The target is an AsnC/Lrp transcription regulator ligand binding domain-containing protein from the TACK group.

Target sequence: MISVYILGKVGTGDELEVLDTFRDTAQVRKASLTYGTYDLCLETLFETMEELDDFLFNVVRKTPGITDTVTLVAAKTISKDS

Starting antibody Fv, numbered sequentially along each chain: VH: QVQLQESGPGLVKPSETLSLTCTVSGFSVKYGASHWVRQAPGKGLEWLGVIYNPENPYYNTPFTSRLTISVDTSKNQFSLKLSSVTAADTAVYYCARPDPGSAVHWGQGTLVTVSS VL: EIVLTQSPDFQSVTPKEKVTITCRASQSVGYDLHWYQQKPDQSPKLLIKHVSKLESGIPSRFSGSGSGTDFTLTINSLEAEDAATYYCQQKDDYSWTFGQGTKLEIK

Every structure and binding effect described here is a computational prediction, not a measurement.

Round 1 changes light-chain Lys53 to His, and the binding prediction is essentially no change. In CDR-L2, lysine forms salt bridges with target Asp14 and Glu17, whereas histidine only grazes target Gly13 and Glu17. A hydrogen bond from the heavy-chain Lys30 backbone to target Gln27 also disappears. These contacts seem dispensable. The starting design remains the reference, the best design so far, on which each change is made.

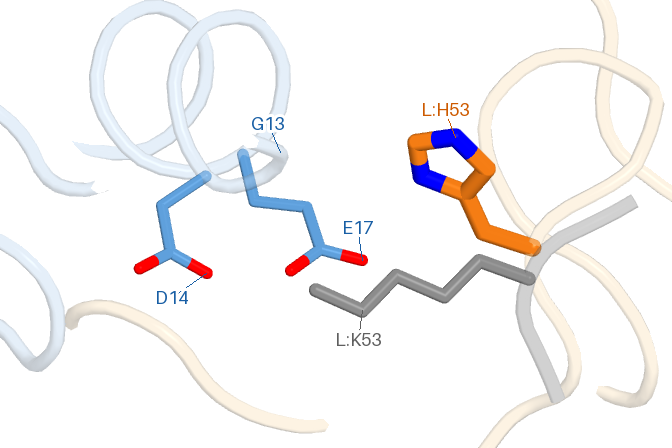
Light-chain Lys53 (gray) to His (orange), with target Gly13, Asp14 and Glu17 (blue). Only one of the repeated predictions is pictured each time, with dashes for its possible hydrogen bonds; a bond that most other predictions lack is treated as absent in the text.

In round 2, the heavy-chain Pro98 to Asn variant shows far poorer predicted binding. This CDR-H3 proline rests against target Asp24, and the variant cannot be placed reliably on the target. Proline's ring may hold the loop in a shape that the more flexible asparagine does not keep.

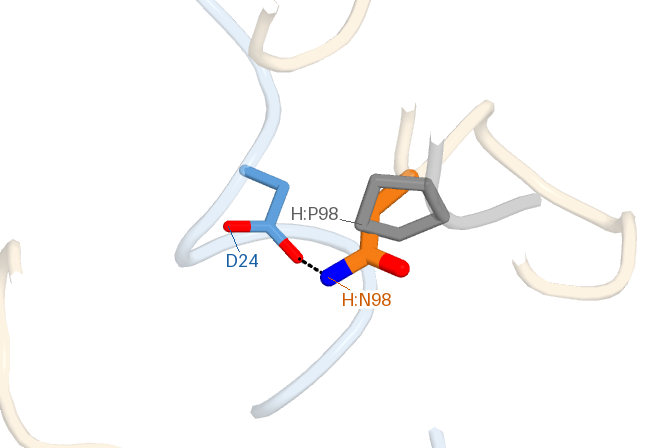
Heavy-chain Pro98 to Asn, with target Asp24.

Round 3 changes light-chain Lys53 to Glu, which is predicted to bind far worse than the reference. No dependable binding arrangement emerges. Since histidine is tolerated here, the likely trouble is less the missing salt bridges than a new negative charge facing target Asp14 and Glu17.

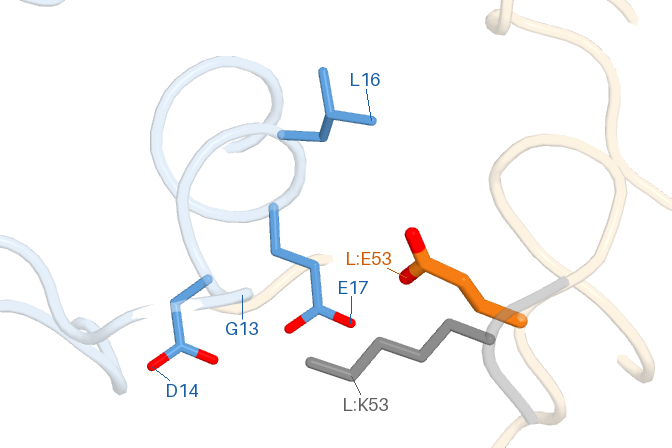
Light-chain Lys53 to Glu, with target Gly13, Asp14, Leu16 and Glu17.

Round 4 changes light-chain Asp92 to Glu, which in silico should leave affinity about the same. Either residue at this CDR-L3 position hydrogen-bonds to target Arg23 through its backbone, so side-chain length probably matters little. The reference keeps aspartate.

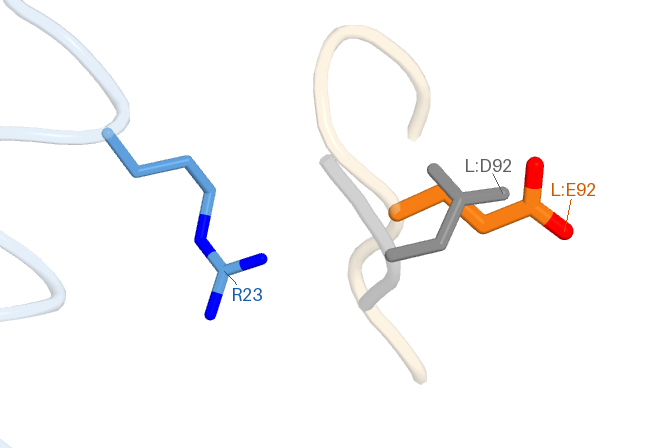
Light-chain Asp92 to Glu, with target Arg23.

In round 5, light-chain His50 to Gly is strongly detrimental to predicted binding. The CDR-L2 histidine lies against target Leu16, Glu17 and Asp20. With glycine the placement of the antibody becomes uncertain, plausibly because no side chain remains to cover that patch.

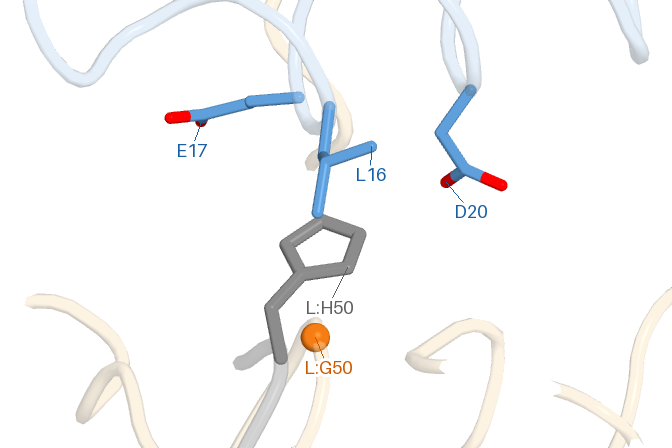
Light-chain His50 to Gly, with target Leu16, Glu17 and Asp20.

In round 6, the computed binding call for heavy-chain Pro98 to Glu is a large loss. Proline's contact with target Asp24 gives way to a complex too uncertain to interpret. Repulsion from that aspartate could contribute, but neutral asparagine also fares badly, which points to the loss of proline itself.

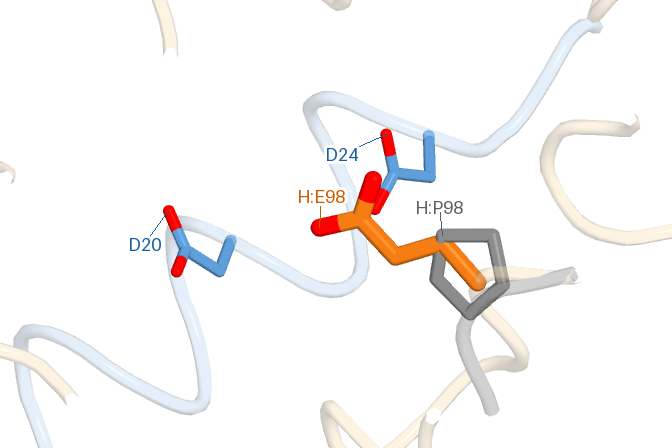
Heavy-chain Pro98 to Glu, laid onto the earlier design's pose, with target Asp20 and Asp24.

In round 7, the light-chain Asp32 to Leu variant shows roughly unchanged predicted binding. The CDR-L1 aspartate forms a salt bridge with target Arg23 but sits near the like charge of target Asp20. Leucine simply packs against both.

Nearby, light-chain Lys91 and Asp93 gain salt bridges with target Asp24 and Arg23, respectively, and light-chain Tyr31 replaces light-chain His50 against target Leu16. Heavy-chain Tyr52 loses its hydrogen bond to the target Arg23 backbone, and light-chain Lys49 its packing against target Glu17. Gains and losses appear to cancel, and the change is not kept.

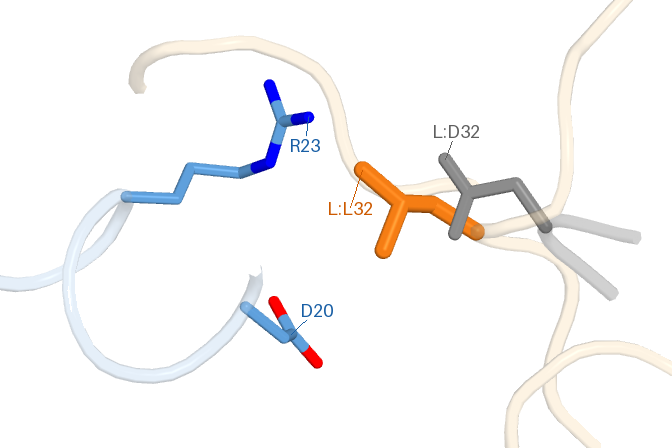
Light-chain Asp32 to Leu, with target Asp20 and Arg23.

Round 8 changes heavy-chain Tyr31 to Phe, which is modelled to bind about as well as the reference. The CDR-H1 ring still lies against target Gln27, Asp54, Phe55 and Val59, adding target Asn58 while losing the hydrogen bond to target Asp54. The ring seems to matter more than its hydroxyl. Tyrosine stays.

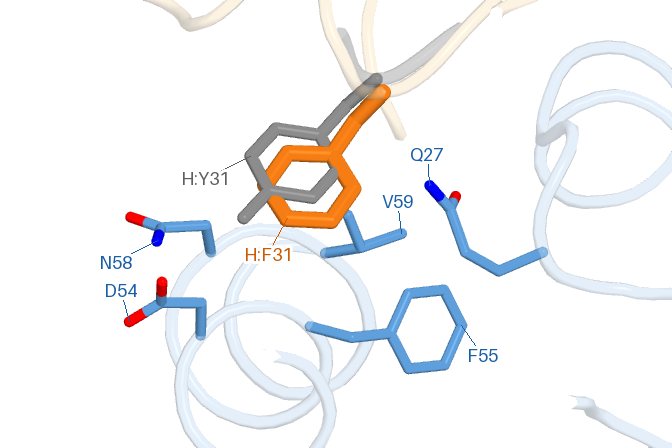
Heavy-chain Tyr31 to Phe, with target Gln27, Asp54, Phe55, Asn58 and Val59.

Round 9 changes light-chain Asp93 to Trp, which in silico should lower affinity. The CDR-L3 aspartate only brushes target Arg23, and the variant has no well-defined bound position. Added bulk or the loss of a charge near the arginine could be responsible, but the contacts do not settle it.

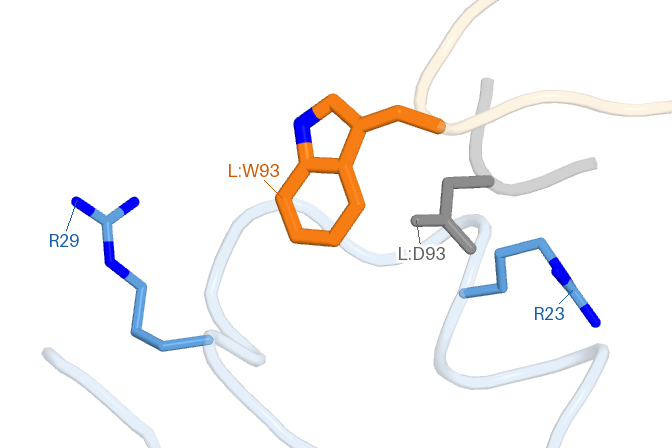
Light-chain Asp93 to Trp, with target Arg23 and Arg29.

In round 10, heavy-chain Gly32 to Phe is beneficial for predicted binding. The CDR-H1 glycine hardly reaches target Asp24, Thr25 and Ala26, while phenylalanine settles against target Thr21, Asp24, Thr25 and Val59. Heavy-chain Tyr31 also gains a backbone-to-backbone hydrogen bond with target Ala26. The ring probably fills unused space and buries nonpolar surface. This variant becomes the reference.

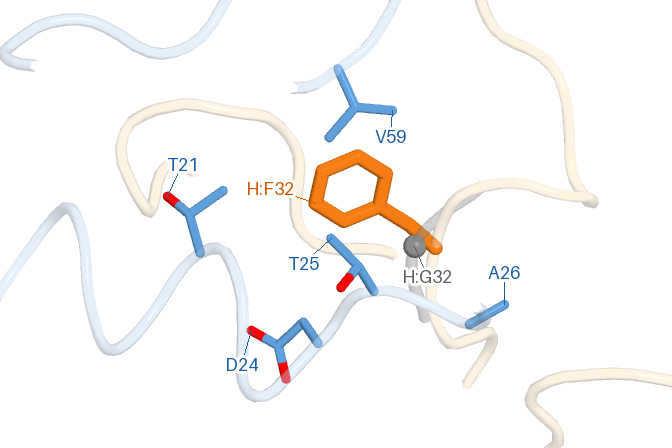
Heavy-chain Gly32 to Phe, with target Thr21, Asp24, Thr25, Ala26 and Val59.

In round 11, the binding prediction for light-chain His50 to Phe is little or no change. Both rings cover target Leu16, Glu17 and Asp20. Taken with the glycine result, this suggests that a ring's bulk matters more here than histidine's polar atoms. The reference retains histidine.

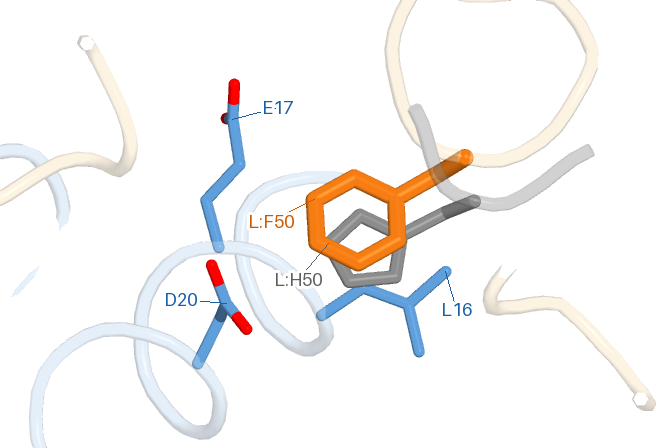
Light-chain His50 to Phe, with target Leu16, Glu17 and Asp20.

In round 12, the heavy-chain Asp99 to Tyr variant shows better predicted binding. In CDR-H3, a glancing contact with target Thr21 becomes an equally faint one with target Lys62, so the contacts do not explain the gain. Removing a negative charge near an acidic target surface is one possible reason. Tyrosine joins heavy-chain Phe32 in the reference.

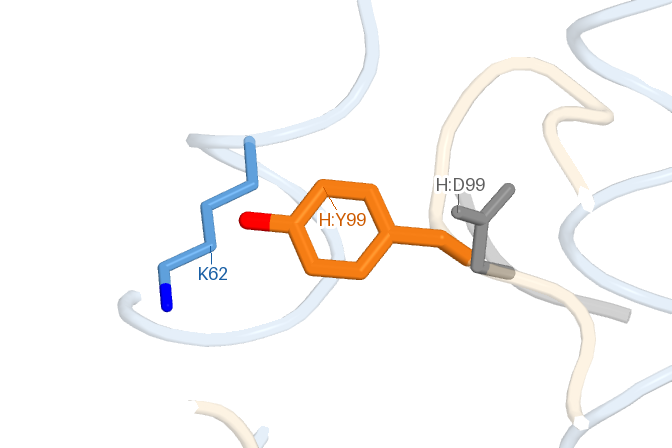
Heavy-chain Asp99 to Tyr, with target Lys62.

Round 13 changes light-chain Lys91 to Trp, which is predicted to bind far worse than the reference. The CDR-L3 salt bridge with target Asp20 is replaced by packing alone. Light-chain His50 gains a hydrogen bond to that aspartate, but heavy-chain Tyr52 loses its bond to the target Arg23 backbone and its contacts with target Thr25 and Ala26. The bulky ring may both deprive the acid of its countercharge and shift the interface.

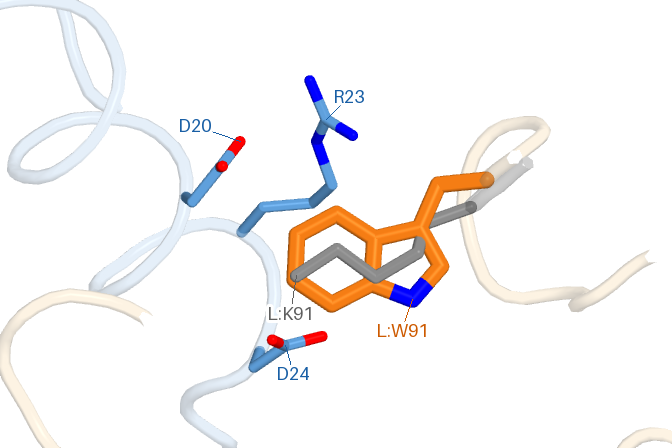
Light-chain Lys91 to Trp, with target Asp20, Arg23 and Asp24.

Round 14 repeats light-chain Lys53 to Glu on the current reference, where in silico it should lower affinity. Lysine's salt bridges with target Asp14 and Glu17 and its hydrogen bond to the target Gly13 backbone vanish. Glutamate sits close to target Glu17, which also loses its packing with heavy-chain Ser102. This supports the repulsion inferred in round 3.

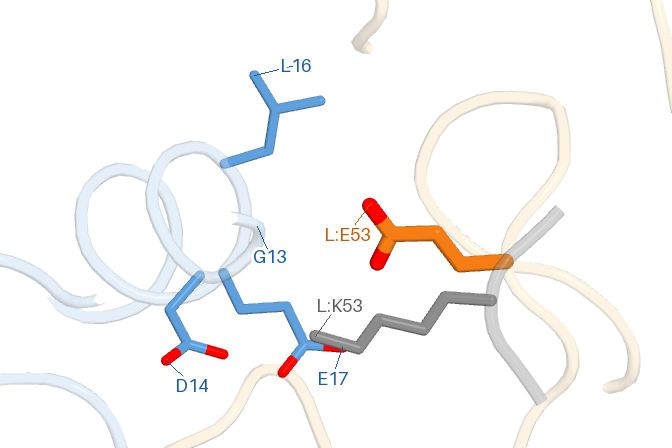
Light-chain Lys53 to Glu, with target Gly13, Asp14, Leu16 and Glu17.

In round 15, heavy-chain Tyr99 to Glu is detrimental to modelled binding. The residue leaves target Lys62 and skims target Thr21, as aspartate does. The loss comes despite a gained salt bridge from heavy-chain Lys30 to target Asp54 and a hydrogen bond from heavy-chain Tyr31 to target Asn58. Both acids trail tyrosine, suggesting that this position disfavors negative charge or prefers a ring.

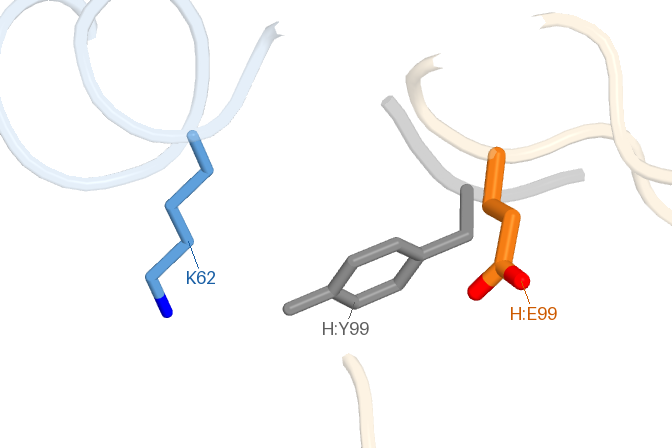
Heavy-chain Tyr99 to Glu, with target Lys62.

In round 16, the computed binding call for heavy-chain Pro54 to Asp is a gain. The CDR-H2 proline makes no consistent target contact, whereas aspartate rests on target Ala26. Heavy-chain Lys30 gains a salt bridge with the target's own Asp54, and heavy-chain Tyr31 gains hydrogen bonds to target Asn58 and, through its backbone, target Thr25. Heavy-chain Ala33 stops packing against target Asp24. The new aspartate forms no salt bridge with the target, so the benefit may come from releasing proline's constraint and letting neighboring loops settle. The change is kept.

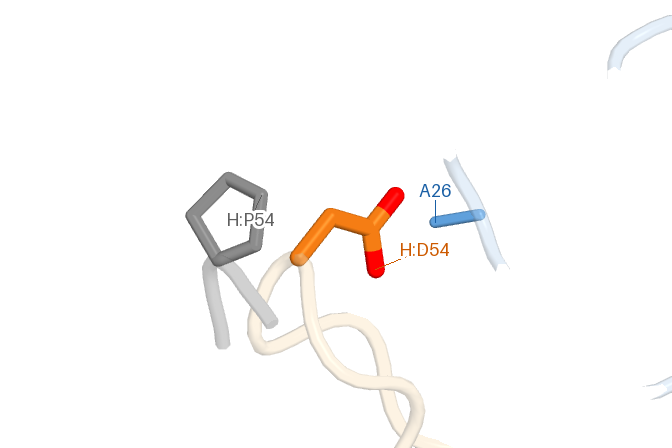
Heavy-chain Pro54 to Asp, with target Ala26.

The best design combines heavy-chain Gly32 to Phe, Pro54 to Asp and Asp99 to Tyr with the original light chain. It is predicted to bind far better than the start, with a confidently modelled interface.

Final sequence: VH: QVQLQESGPGLVKPSETLSLTCTVSGFSVKYFASHWVRQAPGKGLEWLGVIYNDENPYYNTPFTSRLTISVDTSKNQFSLKLSSVTAADTAVYYCARPYPGSAVHWGQGTLVTVSS VL: EIVLTQSPDFQSVTPKEKVTITCRASQSVGYDLHWYQQKPDQSPKLLIKHVSKLESGIPSRFSGSGSGTDFTLTINSLEAEDAATYYCQQKDDYSWTFGQGTKLEIK

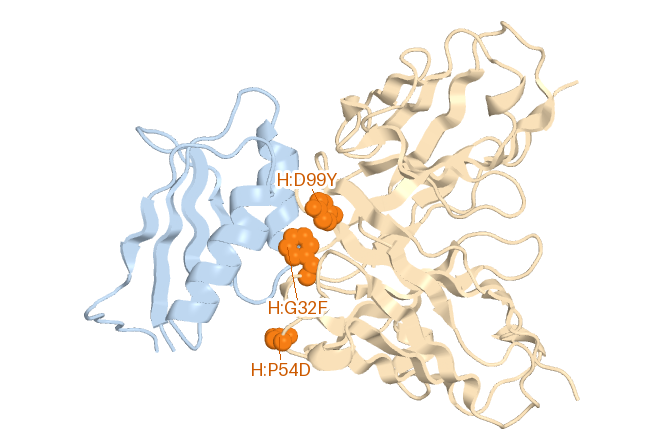
The final complex, with the target pale blue, the binder pale orange and side chains that differ from the start as orange spheres.

The predictions favor a binder that meets target Asp14, Glu17 and Asp20 with positive charge and close packing. Light-chain Lys91 pairs with target Asp20, light-chain position 53 accepts lysine or histidine, and light-chain position 50 suits a ring such as histidine or phenylalanine. On the heavy chain, they favor aromatic residues at 31 and 32 against the surface around target Val59, proline at 98 against target Asp24, tyrosine at 99, and aspartate over proline at 54. Light-chain positions 32 and 92 tolerate the changes tried.

They disfavor acids at light-chain 53 and heavy-chain 99, tryptophan at light-chain 91 or 93, removing the side chain at light-chain 50, and replacing heavy-chain Pro98. Added bulk looks most promising where it fills an open space without displacing a charged partner.